The target is a ParE toxin from Verrucomicrobiales, the toxic partner in a type II parDE toxin-antitoxin system. The site is a mostly helical surface that mixes hydrophobic side chains with acidic ones, and the binder is a nanobody.

Target sequence: MAFEVITHPEVLEELDEAMTYLQGRSLWSAERLLGEYDSHIAKITASPSGYHFVYREYRRINLKRFSYHVIYRVRDTSIYVIALAHDKRHPDYWKHHIQDEEQG

Starting nanobody: QVQLQESGGGLVQPGGSLRLSCAASGSIDGQNLMGWYRQAPGKQREPVAISRKNFRNLYAEPVKGRFTISRDNAQNKVYLQMNSLKPEDTAVYYCWLFDPEGYEDSWGQGTQVTVSS

Residues are numbered sequentially along each chain, without an antibody numbering scheme. All structures and binding effects here are computed, and none is measured.

At the start, the nanobody's CDR2 lies across the target's L15, D16, M19, T20, Q23 and L27 and also reaches D38. CDR1 touches target L34, CDR3 meets E31, G35, D38 and S39, and framework residues rest against L27, W28 and E31. Every mutation is in the nanobody, and each variant is built on the running best, initially the starting design.

Q: Could L33P+F98Y weaken the interaction with the target?

A: Yes, it is predicted to weaken it greatly. In CDR1, L33 rests against target L34, whereas proline only grazes target D38. In CDR3, Y98 keeps the contact with target G35 and adds a hydrogen bond to S39. Small gains appear elsewhere, but nanobody I50 loses target L27 and nanobody L58 loses target Q23. Proline may distort the loop, though neither mutation is tested alone.

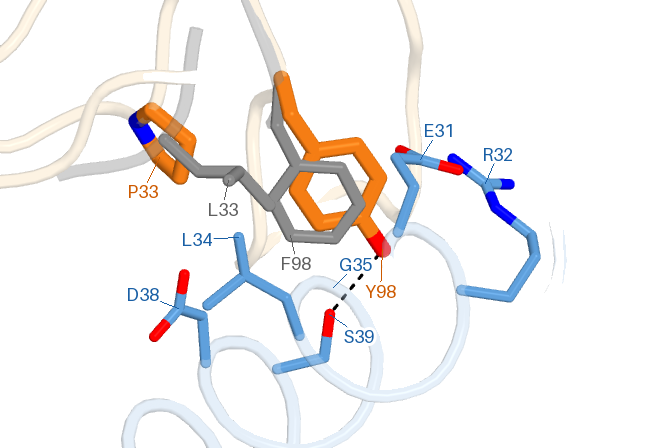
L33P+F98Y near target L34, G35, D38 and S39, with old side chains gray, new ones orange and target residues blue. Here and below, any dashes link polar atoms that lie close in one sampled model; the text goes by what most predictions agree on, which may be fewer bonds.

Q: Claim: the R56L variant is a better binder than the running best. Agree or disagree?

A: Disagree; it is predicted to bind far worse. R56, in CDR2, forms a salt bridge with target D16 and hydrogen bonds to the D16 backbone and to T20. Leucine can supply none of these, and the variant has no reliable modelled placement. This suggests that the arginine anchors the loop.

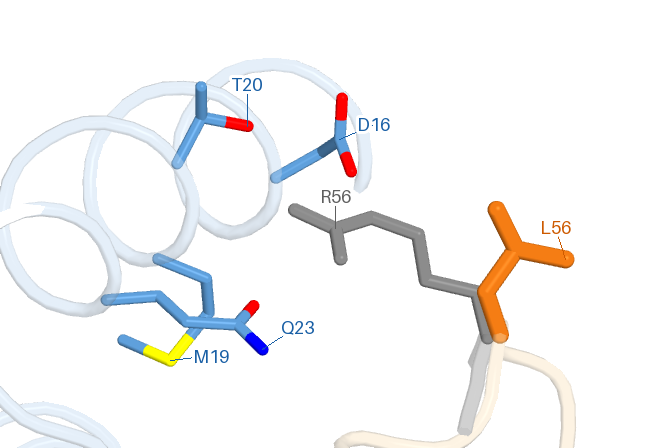
R56L overlaid on the earlier pose, beside target D16, M19 and T20.

Q: Is L33Y+Y59F expected to be affinity-enhancing or affinity-reducing?

A: It is expected to be strongly reducing, and how the variant docks is uncertain. Y59, in CDR2, bonds to target Q23 through its backbone, which phenylalanine could also do. A tyrosine at 33 might be too bulky where leucine meets target L34, but the two effects cannot be separated.

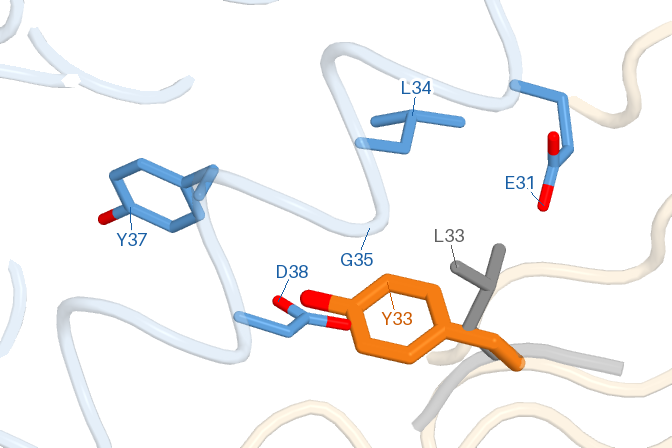
L33Y overlaid on the earlier pose, near target E31, L34 and D38.

Q: Is the I50K variant worth synthesizing if my goal is tighter binding?

A: No, it is predicted to bind much worse. I50, in CDR2, sits against target L27 and E31, and with lysine no dependable binding arrangement emerges. A nearby glutamate makes a positive charge look attractive, but the position probably needs a compact hydrophobic side chain against the leucine.

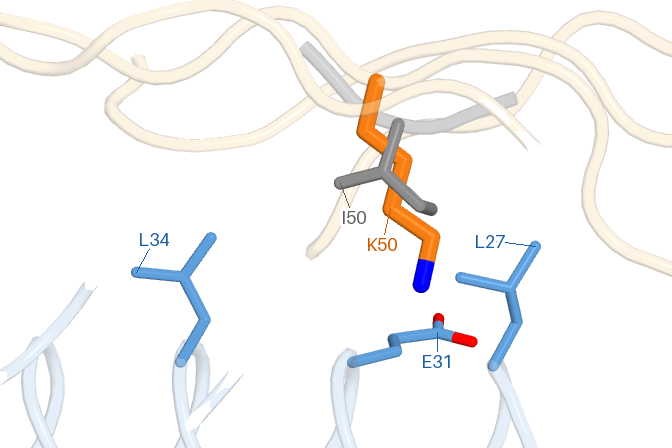
I50K with target L27, E31 and L34.

Q: Is the R56N+F98Q variant an improvement over the running best for binding the target?

A: No, it is a large predicted step backward, with no clear docking position. Asparagine is shorter than R56 and has no charge to pair with target D16. Glutamine removes the ring that F98 lays over target G35, where the lack of a side chain leaves room for a flat group. Either loss could contribute.

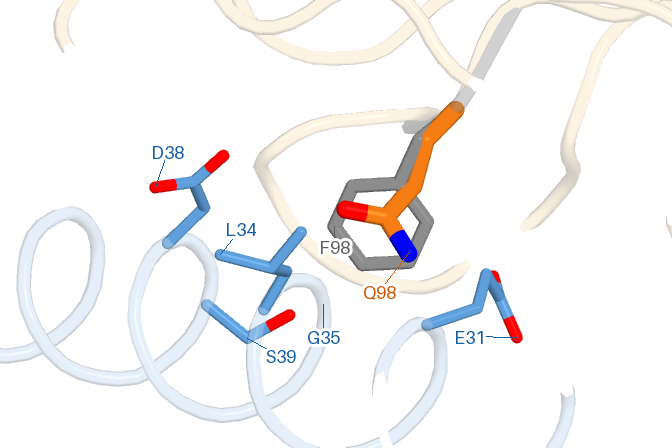
F98Q overlaid on the earlier pose, near target G35, D38 and S39.

Q: How does the W96K variant stack up against the running best on binding?

A: It is roughly level in the prediction. W96, in CDR3, leans on target E31, and lysine replaces that contact with a salt bridge. Nanobody Y37 and F98 also gain contact with E31, but I50 loses target L27 and P100 loses target D38 and S39. The gains and losses may cancel, and the starting design remains the running best.

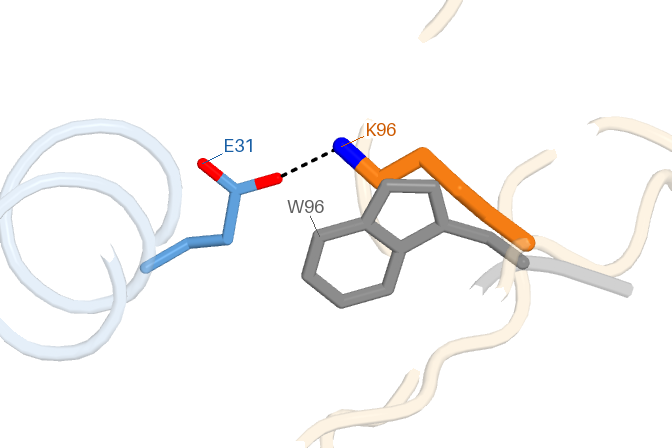
W96K beside target E31.

Q: Could L58S weaken the interaction with the target?

A: Yes, a large loss of binding is predicted. L58, in CDR2, nestles among target M19, Q23 and L27. With serine the complex cannot be modelled with confidence, plausibly because a small polar side chain leaves this largely hydrophobic patch uncovered.

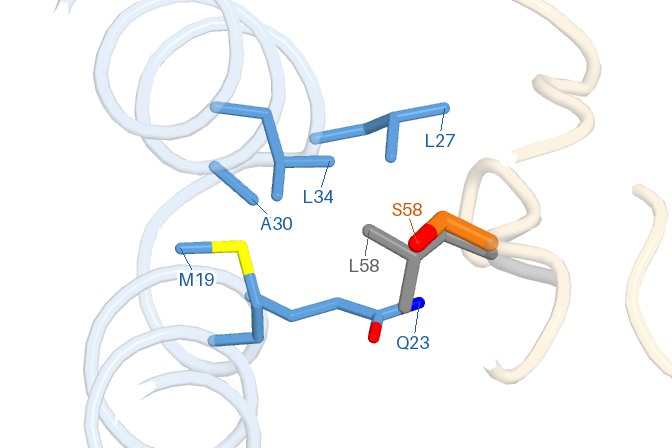
L58S overlaid on the earlier pose, facing target M19, Q23 and L27.

Q: Claim: the N54R+R56N variant is a better binder than the running best. Agree or disagree?

A: Disagree; predicted binding is far worse and the placement is unreliable. N54, in CDR2, has no steady target contact, while R56 engages target D16 and T20. The loop keeps its net charge, so the result suggests that an arginine nearby cannot stand in for one at 56. R54 may also do harm of its own.

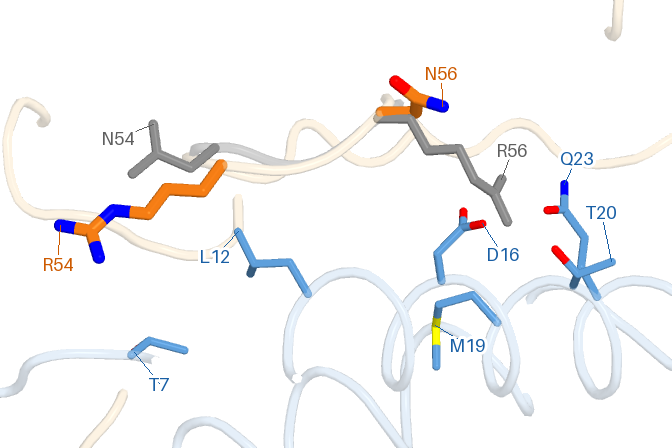
N54R+R56N overlaid on the earlier pose, near target L12, D16 and T20.

Q: Is F55M expected to be affinity-enhancing or affinity-reducing?

A: It is expected to be enhancing. Methionine at this CDR2 position touches target L15, D16 and M19, just as phenylalanine does. Its neighbour R56 gains contact with target M19 and gives up the hydrogen bond to the D16 backbone. The contacts alone do not explain the gain, though a flexible hydrophobic chain may fit the helix more closely than a rigid ring. F55M is carried forward into the running best.

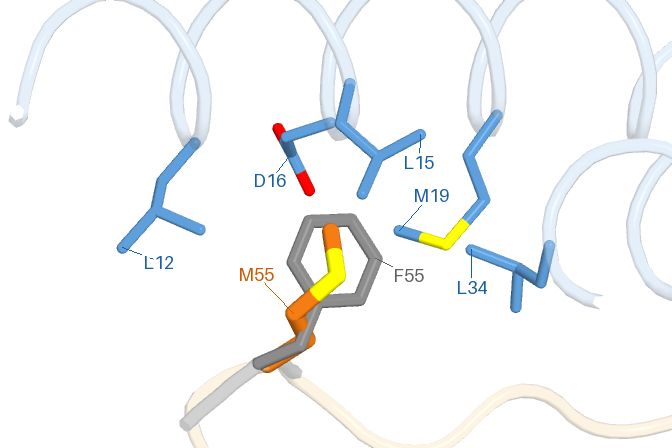
F55M against target L15, D16 and M19.

Q: Is the R52H variant worth synthesizing if my goal is tighter binding?

A: Probably not; predicted binding looks unchanged. R52, in CDR2, touches target L34 and forms a salt bridge with D38. Histidine touches both and hydrogen bonds to D38, so a polar partner may be enough for this aspartate. The running best keeps R52.

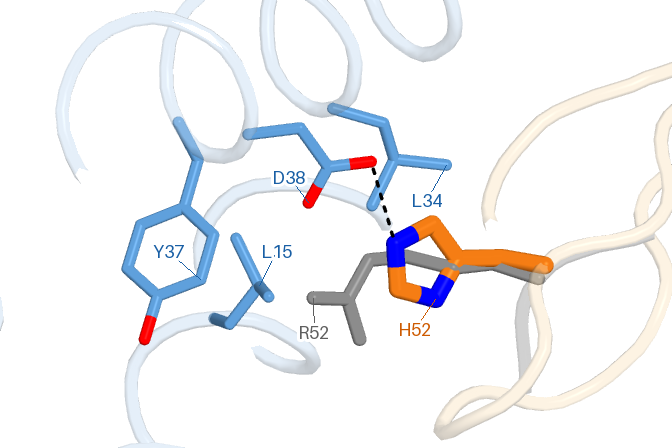
R52H near target L34 and D38.

Q: Is the D105Y variant an improvement over the running best for binding the target?

A: No, it is predicted to be on par. D105, in CDR3, has no steady target contact. Tyrosine reaches target E31, lying against it and forming a hydrogen bond, and nanobody Y37 also settles against E31. These added contacts bring no clear benefit, so the running best stays as it is.

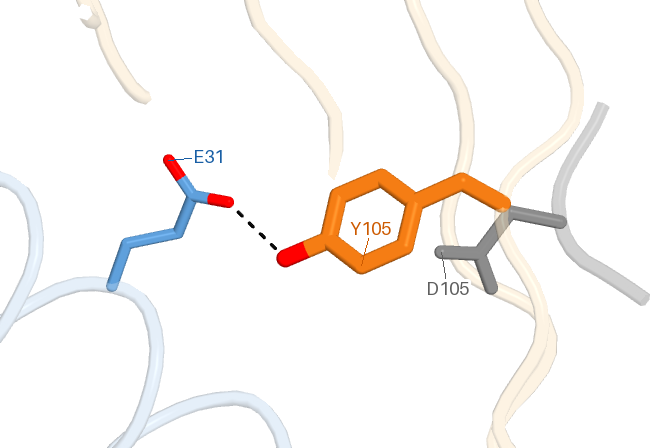
D105Y beside target E31.

Q: How does the L33Q+R56I variant stack up against the running best on binding?

A: It is predicted to fall far behind. Q33 keeps the contact with target L34 and adds hydrogen bonds to the L34 backbone and to D38, while nanobody Y103 picks up target R65. But I56 only brushes target D16, losing the arginine's salt bridge and its contacts with M19 and T20. Given R56L, that loss is the likelier cause, although Q33 is not tested alone.

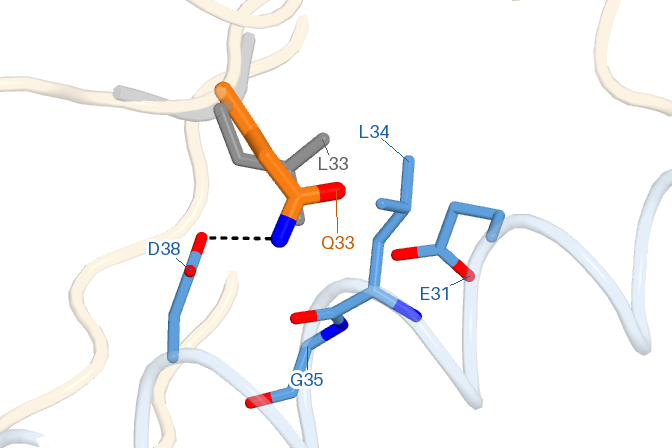
L33Q near target L34 and D38.

Q: Could R56M+L58P weaken the interaction with the target?

A: Yes, it is expected to weaken it severely, and the docking is unresolved. Methionine is long but cannot reproduce the polar bonds from R56 to target D16 and T20. Proline lacks the reach of L58 toward target M19, Q23 and L27, and may bend the backbone. Either could be enough.

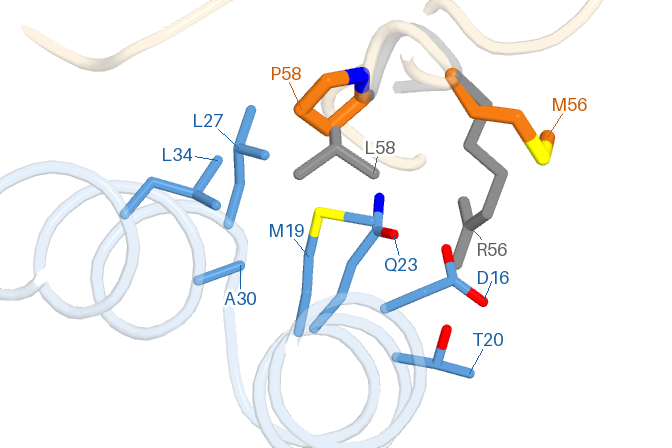
R56M+L58P overlaid on the earlier pose, near target D16, M19, Q23 and L27.

Q: Claim: the M55H+L58Y variant is a better binder than the running best. Agree or disagree?

A: Disagree; it is predicted to bind much worse, with no trustworthy placement. M55 covers target L15, D16 and M19, and L58 covers M19, Q23 and L27. Both become rigid, more polar rings, which may suit this hydrophobic stretch poorly. Their separate effects are unknown.

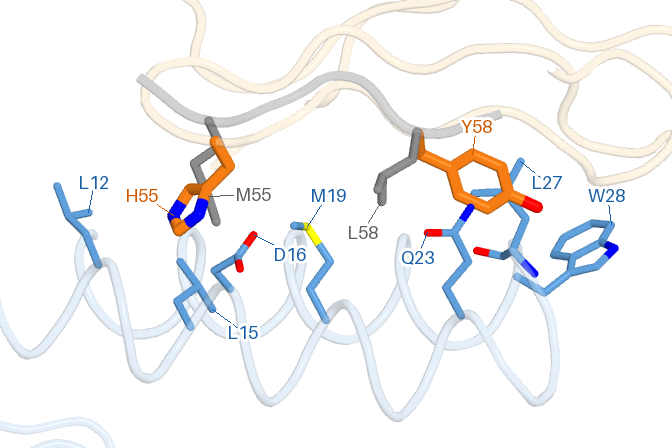
M55H+L58Y overlaid on the earlier pose, along target L15, M19, Q23 and L27.

Q: Is N32Y+L58R expected to be affinity-enhancing or affinity-reducing?

A: It is expected to be sharply reducing, and the binding geometry is uncertain. N32, in CDR1, only skims target D38. Replacing L58 with arginine puts a charge where leucine meets target M19 and L27, which is the more obvious suspect, but Y32 could contribute too.

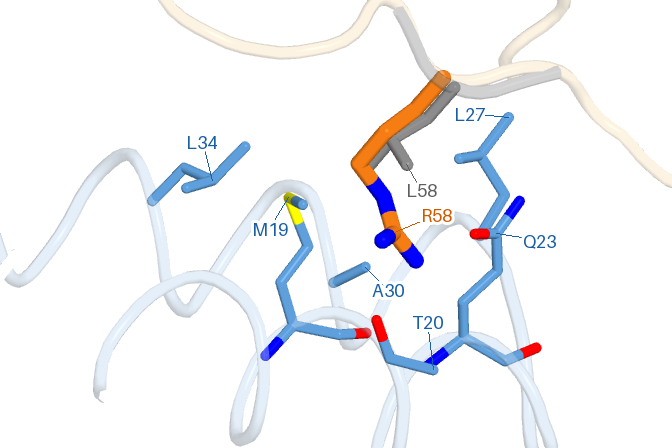
L58R overlaid on the earlier pose, facing target M19, Q23 and L27.

Q: Is the R56G+W96R variant worth synthesizing if my goal is tighter binding?

A: No, predicted binding is far worse, and no convincing complex forms in the modelling. Glycine removes the whole side chain that engages target D16, M19 and T20. Arginine at 96 might pair with target E31, as lysine does, so the loss of R56 is the more probable explanation.

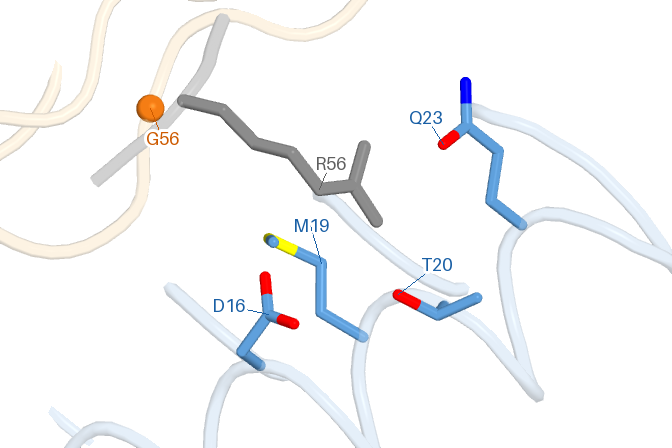
R56G overlaid on the earlier pose, beside target D16, M19 and T20.

Q: Is the L58G variant an improvement over the running best for binding the target?

A: No, it is a major predicted setback, and the nanobody's position is poorly defined. Glycine offers no side chain to target M19, Q23 and L27, and it may loosen the backbone. Together with L58S, this suggests that the hydrophobic bulk of leucine matters here.

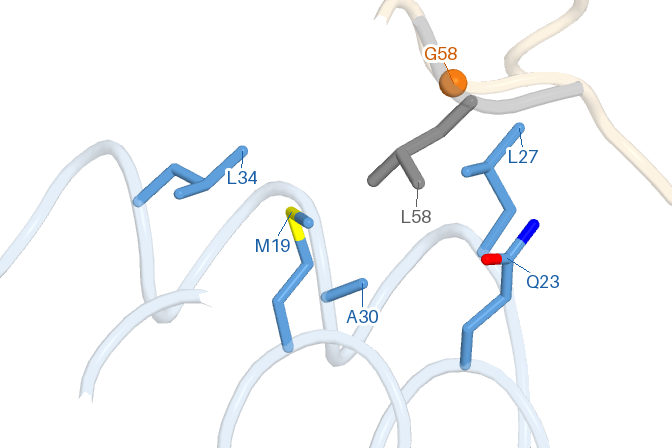
L58G overlaid on the earlier pose, facing target M19, Q23 and L27.

Q: How does the N54L+D105Y variant stack up against the running best on binding?

A: It is predicted to come out ahead. Neither original residue has a steady target contact. L54 now reaches target L12, extending the hydrophobic contact of CDR2, while Y105 again lies against target E31 and hydrogen bonds to it, with nanobody Y37 closing in too. Because D105Y alone is level, the gain probably comes from N54L, by itself or in combination with Y105. Both mutations are carried forward.

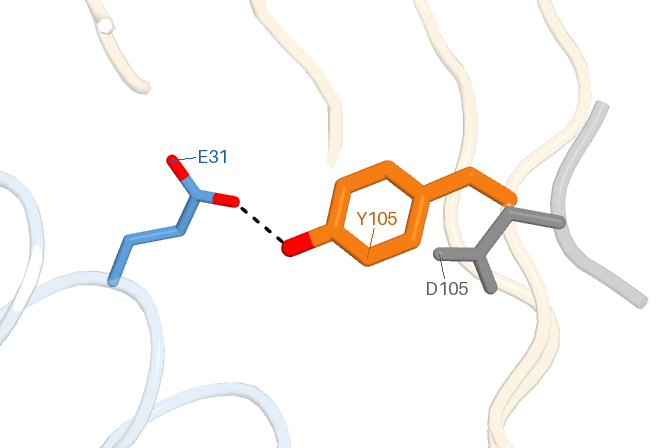
D105Y in the N54L+D105Y variant, beside target E31.

The best design overall carries N54L+F55M+D105Y. It is predicted to bind better than the starting nanobody, and its interface is modelled with confidence.

Final nanobody: QVQLQESGGGLVQPGGSLRLSCAASGSIDGQNLMGWYRQAPGKQREPVAISRKLMRNLYAEPVKGRFTISRDNAQNKVYLQMNSLKPEDTAVYYCWLFDPEGYEYSWGQGTQVTVSS

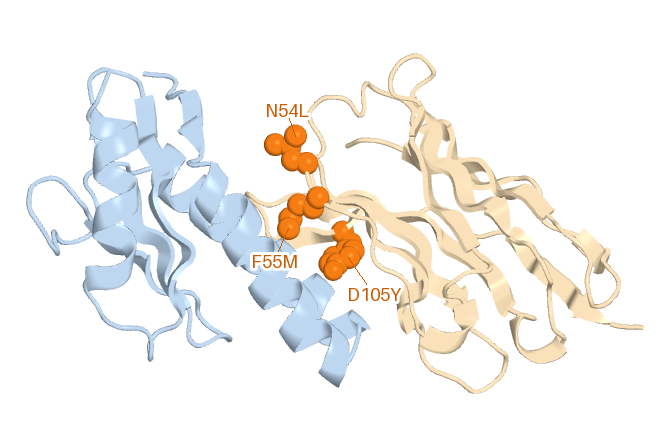
The whole final complex, with the target pale blue, the nanobody pale orange and the side chains that differ from the start as orange spheres.

For this target, the predictions favor an interface carried by CDR2. Nanobody R56 supplies a long, positively charged side chain for target D16 and T20, and every variant that replaces it fares far worse. Around it, the predictions favor hydrophobic, non-aromatic side chains: L58 against target M19, Q23 and L27, I50 against L27 and E31, M55 against L15 and M19, and probably L54 against L12. Nanobody L33 is best kept against target L34, although its replacements are only tested in pairs.

There is more freedom around target E31 and D38. Predicted binding is similar with tryptophan or lysine at nanobody position 96, arginine or histidine at 52, and aspartate or tyrosine at 105. The predictions argue against removing the arginine at 56, shrinking the side chain at 58, putting a lysine at 50, or counting on extra hydrogen bonds elsewhere to make up for a lost CDR2 anchor.